Biochemist: The target is a phage gp6-like head-tail connector protein from Delftia, possibly one domain of it. Target sequence: MARRLSYTGPPVLTAELVAQWCREHVDDLQRELVDGVIVPAVTQMCESETGAAIREAQYQEDWTAAERADGVLDVGQVKSITSVHILRAGAAPEPFTEYELGQDQRVAWLEFPGGRPAGALRVQYLAGVDLEAYPAVKTWLLLQAGTLYQQRESLIVGGTVTDLPLKFLGHMLAEIIVPTRF
The binder is a 93-residue minibinder. Starting sequence: NFIYTLEDIYAIFLFVLKHNLARLKELKKAIKKLKKARKKDKKNKKKIDREINRLEREFRFLVGNIIEFIKSFLEIKEKFEKQEKKKKKKKKQ

Structure prediction before any mutation:
Amino acid sequence: MARRLSYTGPPVLTAELVAQWCREHVDDLQRELVDGVIVPAVTQMCESETGAAIREAQYQEDWTAAERADGVLDVGQVKSITSVHILRAGAAPEPFTEYELGQDQRVAWLEFPGGRPAGALRVQYLAGVDLEAYPAVKTWLLLQAGTLYQQRESLIVGGTVTDLPLKFLGHMLAEIIVPTRF
Amino acid sequence: NFIYTLEDIYAIFLFVLKHNLARLKELKKAIKKLKKARKKDKKNKKKIDREINRLEREFRFLVGNIIEFIKSFLEIKEKFEKQEKKKKKKKKQ
Repeated sequence: MARRLSYTGPPVLTAELVAQWCREHVDDLQRELVDGVIVPAVTQMCESETGAAIREAQYQEDWTAAERADGVLDVGQVKSITSVHILRAGAAPEPFTEYELGQDQRVAWLEFPGGRPAGALRVQYLAGVDLEAYPAVKTWLLLQAGTLYQQRESLIVGGTVTDLPLKFLGHMLAEIIVPTRF
Repeated sequence: NFIYTLEDIYAIFLFVLKHNLARLKELKKAIKKLKKARKKDKKNKKKIDREINRLEREFRFLVGNIIEFIKSFLEIKEKFEKQEKKKKKKKKQ
């Protein structure tokens, strides 16, 4: 299972854009709430729903010698492979460079022209969605950000807010949803 | 009550639907282009066939998603229409 090592890119939404979406002046927006809570939350919700990297990040996944015959990476929206190492008991990881990155819109994989090396592999890679290429995903993030912002305001003043159905929202993400592995 | 009006949701629905339909068109063009290249490049026939099959699976997946997206929007529309009927009933009382 892939592990995110660190975020490498900027937050996916700015307070200015969220303010425009909510039809509020940016000076009236609670920036600390938006930047510190809401934007991270909708980013992580989107990552969970899709299996894709939404905010650009570095990832690592370790493959046993027996797994990943198809070479498919766990995280969607891969940009590049940072490194591959062969893992051997009692030895330092050994760099391996004879691979090629394959990908389509939703998944990425490694191809090994000279054959997959024996043993366990450690794969590190950069992933993140290009939101300008996927405006439905950007709109999803804004919808959820707007909903969370309005829910907090409504709770303060005692009102109620109804969320959009999860089915409708989920279909907006279809282009980048990583298929479930069996 | 929704924080977005039906008009807002409809605009979003049409925006996403239009984008998805354009993506279907691009997939169809890409598949046609690969089938043409397959005839010219017999050395790479097997590799080209794998790519064609991959794009055809993506096409079918996107079509299915578009159908379900339309269904989910119609459910939202029905929900809004029921809420409007309830408001009219309460106003007359």

Structural biologist: Every structure and every binding outcome we discuss is computed; nothing here has been measured.

Biochemist: Round one combines R23T, on the binder's first helix, with I76L, near the end of its second. Does R23T/I76L make this binder a better binder?

Structural biologist: Yes, it is predicted to, so both mutations carry forward. R23 hydrogen-bonds to the target's Q105 and rests against it; T23 hydrogen-bonds to the target's E175 instead. L76 keeps I76's contacts with P165 and F168, as expected when one greasy side chain replaces another of equal size. The binder's Y4 also gains contact with the target's W21. The two mutations came together, so neither can claim the gain.

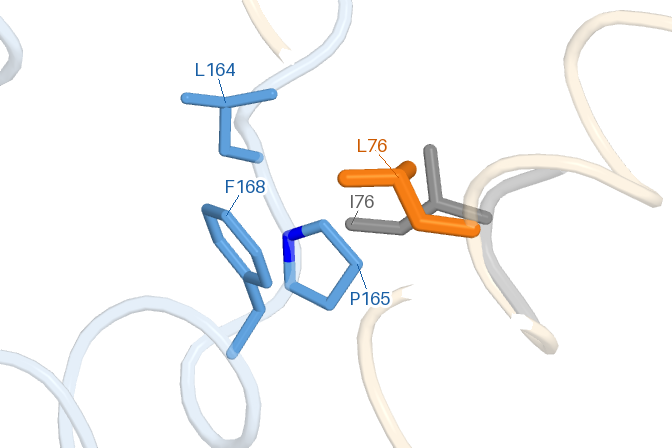
Close-up of I76L, with the old side chain in gray, the new one in orange and the target's L164, P165 and F168 in blue. These views use one predicted model apiece and draw its polar contacts as dashes; only those that persist from model to model count as bonds in the text.

Biochemist: Next is Y4P, in the loop before the first helix, with F15L on that helix. Would the Y4P/F15L variant hurt the binder's grip on the target?

Structural biologist: Yes, it is predicted to weaken binding severely, and the running best stands. Y4 hydrogen-bonds to the target's W21 and to the backbone of L143, and packs against W21, L143 and L164. P4 only grazes L164. F15 loses P135, and L15 just touches T139. Proline has no hydroxyl to replace tyrosine's hydrogen bonds, which probably matters, though F15L may contribute.

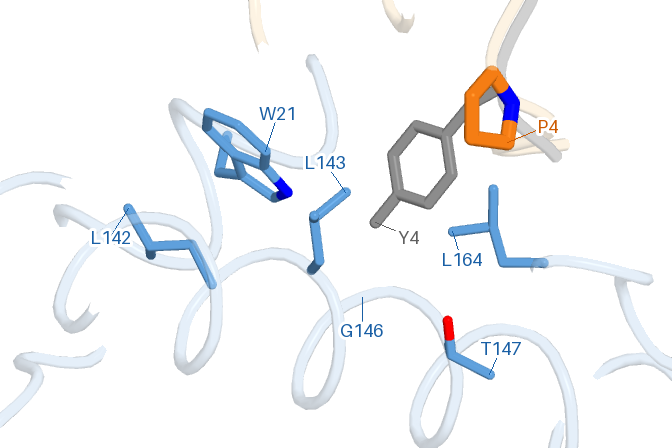
Close-up of Y4P beside the target's W21, L142, L143, G146, T147 and L164.

Biochemist: F61A/L62A trims two neighbours on the second helix. Does it make the binder–target association less stable?

Structural biologist: Yes, the modelled association becomes less stable, so neither mutation is kept. F61 packs against the target's R106 and A174, while L62 only brushes E175. Neither alanine holds any lasting contact, and the binder's R54 also loses W109. Alanine is probably too small to cover what phenylalanine covered.

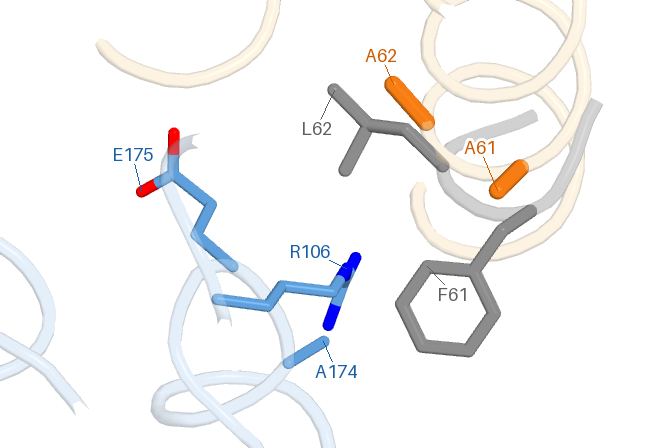
Close-up of F61A and L62A with the target's R106, A174 and E175.

Biochemist: I12T/F13P changes adjacent positions on the first helix. Would you expect it to destabilise the binder–target complex?

Structural biologist: Yes, the complex is likely destabilised, and by a lot; the running best is unchanged. I12 sits among the target's W21, T139, L143 and M172, and F13 lies on F168. With both replaced, the model no longer settles on a reliable way of docking, so there are no new contacts to interpret. Proline inside a helix tends to disrupt it, a likely factor, but threonine's added polarity could matter too.

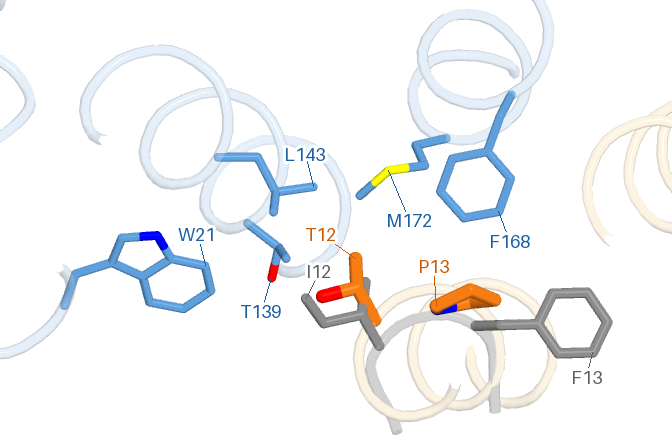
Close-up of I12T and F13P, the variant laid onto the earlier design's pose, with the target's W21, T139, L143, F168 and M172.

Biochemist: Now H19Y, on the first helix, with R54K, on the second. Is this variant likely to gain or lose affinity for the target?

Structural biologist: Likely to lose affinity, by a large margin in the predictions, so both are dropped. H19 packs on the target's P135 and hydrogen-bonds to E175. Y19 keeps P135 but bonds to the backbone of A133 instead. R54 packs on D104 and W109 and forms a salt bridge with D104; K54 retains only the packing on D104. These losses point the right way, but they look modest for so large a drop.

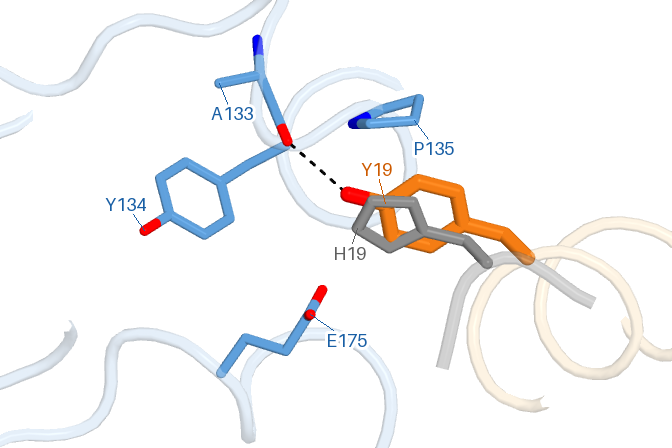
Close-up of H19Y with the target's A133, Y134, P135 and E175.

Biochemist: F61E/E68L puts a charge at one second-helix position and removes one from another. Could it boost the avidity of the binder for the target?

Structural biologist: No, it is predicted to bind less well, and the running best stays put. E61 forms a salt bridge with the target's R106, but F61's contact with A174 disappears. L68 still packs on H171, as E68 does. Elsewhere, Y4 loses W21, and R54 loses its salt bridge with D104 and its packing on W109. One new charge pair probably doesn't repay the lost aromatic surface.

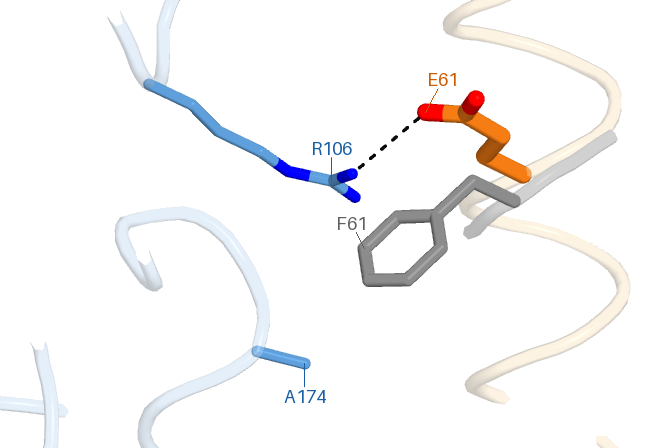
Close-up of F61E with the target's R106 and A174.

Biochemist: Does F2L, in the leading loop, together with F15Y, on the first helix, make a better binder?

Structural biologist: No, a worse one, according to the model, and neither mutation is adopted. F2 rests on the target's T162, whereas L2 shifts to D163. Y15 stays against P135, just as F15 does. The contacts barely change, so they don't really explain the drop.

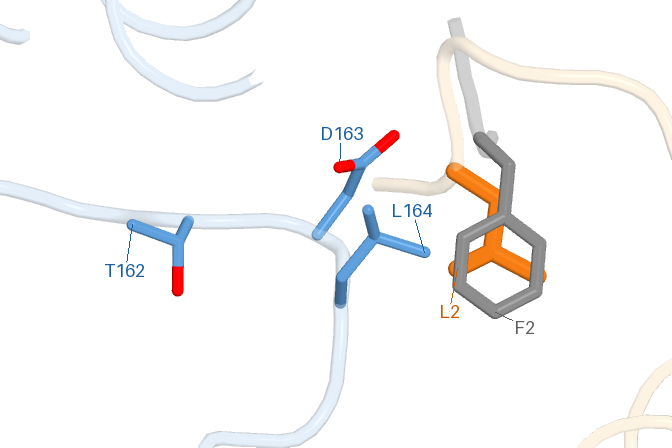
Close-up of F2L with the target's T162, D163 and L164.

Biochemist: N65Y and S72I both fall on the second helix. Would the N65Y/S72I variant hurt the grip?

Structural biologist: Yes, binding is expected to weaken drastically, so the running best holds its place. N65 hydrogen-bonds to the side chain and backbone of the target's H171 and packs on H171 and A174. S72 lies against K167 and F168. The variant yields no dependable binding arrangement. Tyrosine is much bulkier than asparagine and may not fit there, but S72I could share the blame.

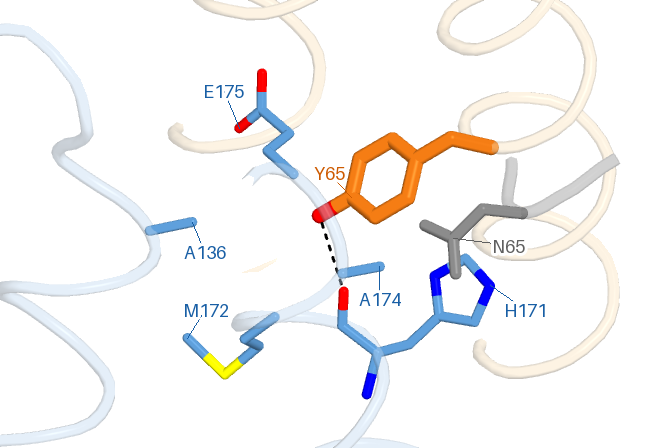
Close-up of N65Y with the target's A136, H171, M172, A174 and E175.

Biochemist: F69K/L76E places two charges on the second helix. Does the association become less stable?

Structural biologist: Yes, much less stable in the predictions, and both charges are discarded. F69 packs on the target's F168, H171 and M172, while L76 covers P165 and F168. The model can't place the variant with any certainty. Charged side chains are likely a poor swap for greasy ones against this largely nonpolar patch.

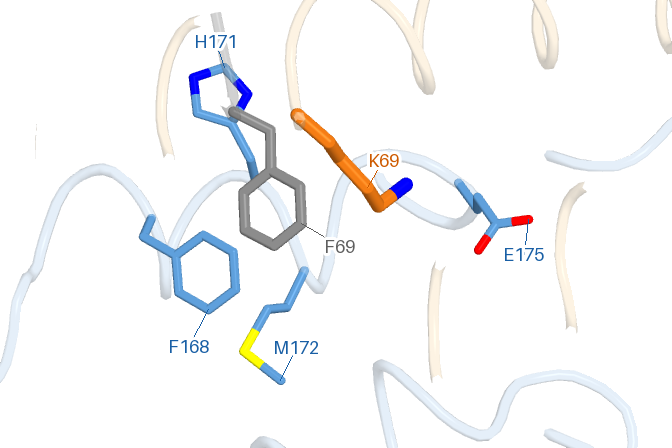
Close-up of F69K with the target's F168, H171, M172 and E175.

Biochemist: I9P/I12V returns to the first helix. Would you expect it to destabilise the complex?

Structural biologist: Yes, the modelled complex is strongly destabilised, and the running best remains. I9 normally contacts the target's L164 and F168, and I12 contacts W21, T139, L143 and M172. Here the binder lands elsewhere: P9 meets L33, and V12 meets L33, V37, L148, R152 and L155. Valine is a mild change from isoleucine, so the helix-disrupting proline is the likelier culprit, though the pair isn't separated.

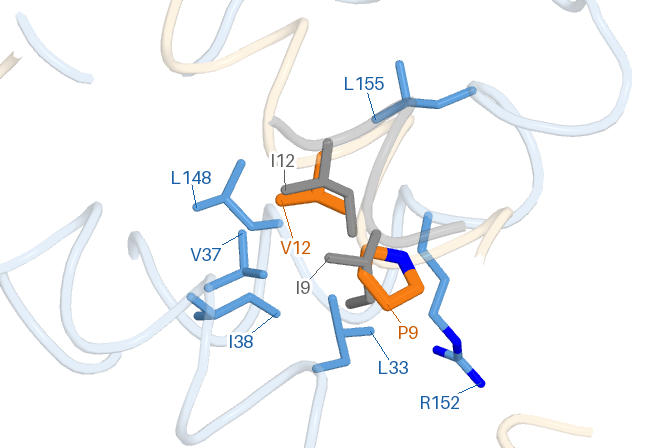
Close-up of I9P and I12V, the old binder laid onto the new pose, with the target's L33, V37, I38, L148, R152 and L155.

Biochemist: V16Y enlarges a first-helix residue while L76A shrinks one on the second. Gain or loss of affinity?

Structural biologist: Likely a loss, and a large one, so neither goes forward. V16 packs on the target's A136 and M172; L76 packs on P165 and F168. No trustworthy docked position emerges for the variant. Tyrosine may be too big for valine's place, and alanine too small for leucine's, but this round can't tell them apart.

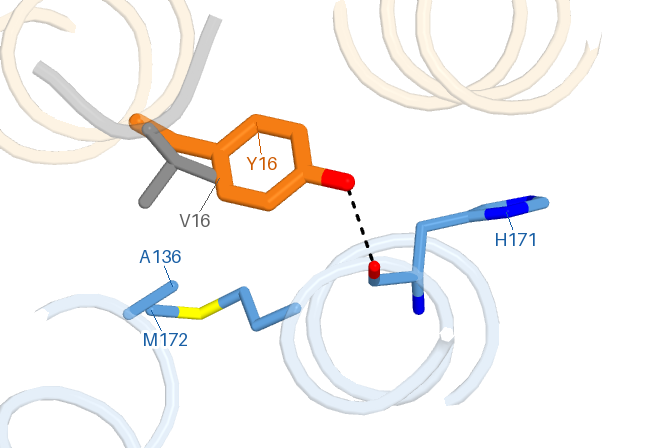
Close-up of V16Y with the target's A136, H171 and M172.

Biochemist: N20Q, on the first helix, comes with S72D, on the second. Could this pair boost the avidity of the binder?

Structural biologist: Yes, it likely boosts binding, and both mutations join the running best. N20 merely brushes the target's E175, while Q20 hydrogen-bonds to the backbone of H171. S72 only packs on K167 and F168. D72 keeps those contacts, adds a salt bridge with K167, and both packs on and hydrogen-bonds to H171. E68 gives up its own contact with H171. A negative charge beside a lysine is a natural match, though Q20 may help as well.

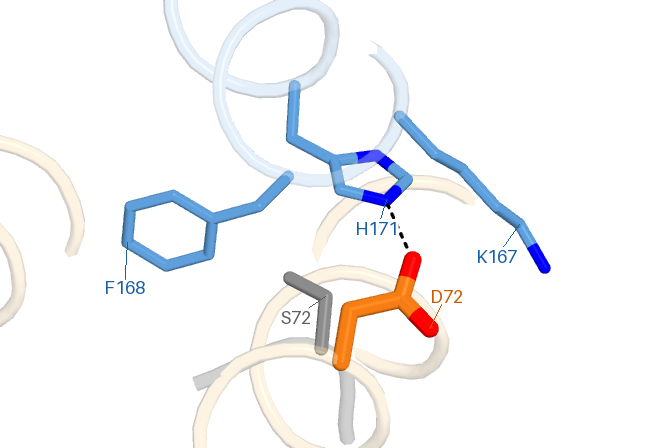
Close-up of S72D with the target's K167, F168 and H171.

Biochemist: Against that new running best, does F61V/L76H, both on the second helix, make a better binder?

Structural biologist: No, a far worse one by prediction, and the running best is kept. F61 packs on the target's R106 and A174, and L76 on P165 and F168. The variant has no docked pose the model can stand behind. Valine covers less surface than phenylalanine and histidine is more polar than leucine, so either could be costly.

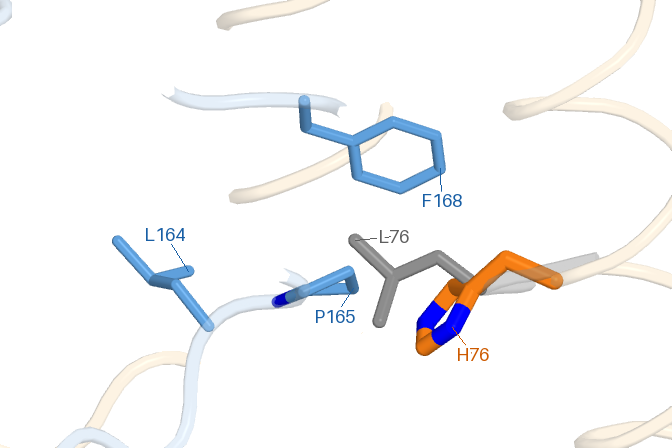
Close-up of L76H with the target's L164, P165 and F168.

Biochemist: R57D/E58N changes neighbours on the second helix. Would it hurt the binder's grip?

Structural biologist: No, it is predicted to improve it, and both mutations carry forward. R57 touches nothing on the target; D57 lightly meets R106. E58 has a salt bridge with R106 but sits near D104, which is also negative. N58 hydrogen-bonds to both and packs on R106. Relief from that like-charge clash probably helps. Elsewhere, K47 gains a salt bridge with E111 and F61 reaches I177, while R54 loses its salt bridge with D104.

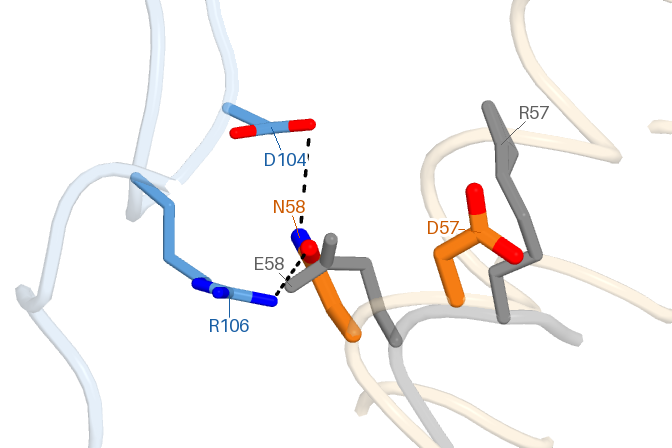
Close-up of R57D and E58N with the target's D104 and R106.

Biochemist: With those in place, F15V alters the first helix and R54M the second. Does the association become less stable?

Structural biologist: No, predicted stability is about the same, so the running best isn't replaced. V15 loses F15's contact with the target's P135. M54 keeps W109 and adds V107, a reasonable neighbour for a nonpolar side chain. N58 stops packing on R106, but Q20 now packs on E175, and R50 reaches W109 and the backbone of D70. Gains and losses may simply offset.

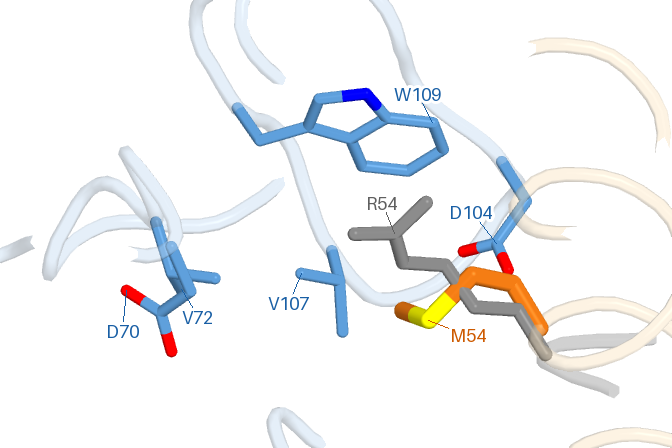
Close-up of R54M with the target's D70, V72, D104, V107 and W109.

Biochemist: L55M/D72R revisits position 72 on the second helix. Would you expect it to destabilise the complex?

Structural biologist: Yes, the complex is likely destabilised, and heavily; D72 stays. L55 only skims the target's D104, whereas D72 holds K167 by a salt bridge and H171 by a hydrogen bond. The model finds no convincing pose for the variant. Arginine would put positive charge beside a lysine, a probable cause, with L55M's share unknown.

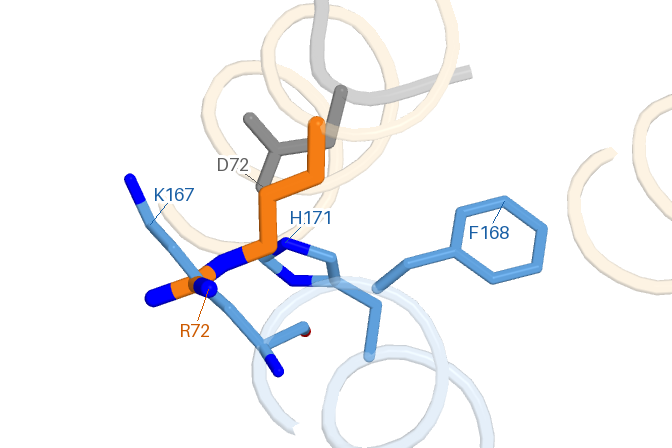
Close-up of D72R, the variant laid onto the earlier design's pose, with the target's K167, F168 and H171.

Biochemist: F2Y, in the leading loop, joins L62I, on the second helix. Does this variant gain or lose affinity?

Structural biologist: Likely neither; predicted affinity holds, and the running best is not displaced. Y2 packs on the target's T162 just as F2 does, consistent with one aromatic replacing another. I62 settles on E175, which L62 only grazes, and Q20 also packs there. Those small additions bring no clear benefit.

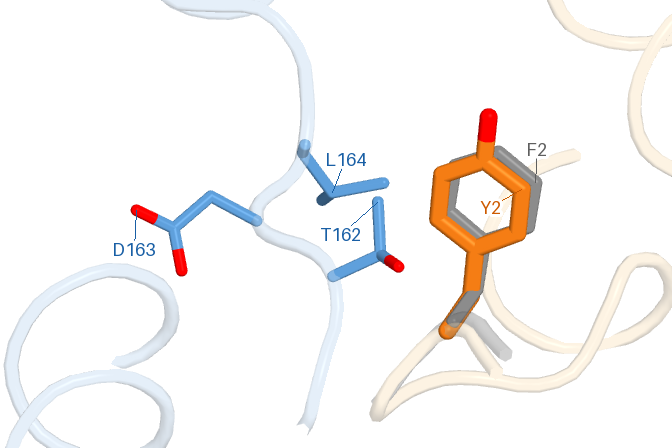
Close-up of F2Y with the target's T162, D163 and L164.

Biochemist: So which design ends up best?

Structural biologist: The one carrying R23T/I76L, N20Q/S72D and R57D/E58N, predicted to be far better than the start. Best sequence: NFIYTLEDIYAIFLFVLKHQLATLKELKKAIKKLKKARKKDKKNKKKIDREINRLEDNFRFLVGNIIEFIKDFLELKEKFEKQEKKKKKKKKQ

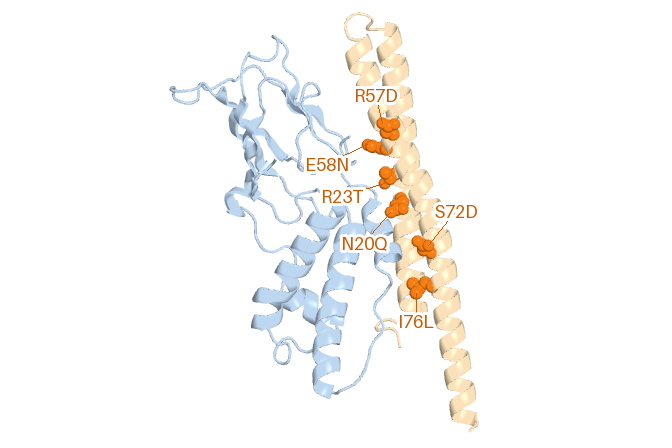
The whole final complex, target pale blue and binder pale orange, with the side chains that differ from the start as orange spheres.

Biochemist: What does this target want from a binder?

Structural biologist: The predictions favor a greasy core with well-matched polar contacts around it. On the first helix, I9, I12 and V16 meet the target's nonpolar residues. Keep them nonpolar, and avoid proline within that helix: both variants containing one fare far worse in the predictions. On the second helix, F61 and F69 supply aromatic surface. Alanine, glutamate and valine at 61 all appear in losing pairs, as does lysine at 69. Position 76 suits leucine; alanine, glutamate and histidine there each appear in a variant that fares far worse.

The polar positions need specific partners. Y4 seems valuable for W21 and L143, and N65 for H171. Position 72 favors aspartate facing K167, while isoleucine and arginine there accompany large losses. At 58, asparagine suits the mixed charges of D104 and R106. T23 and Q20 also make useful-looking hydrogen bonds, to E175 and the backbone of H171.

Some places are more forgiving: tyrosine at 2 and valine at 15 each appear in pairs that hold level. Because every round changes two residues, these are leanings, not proof about any single mutation.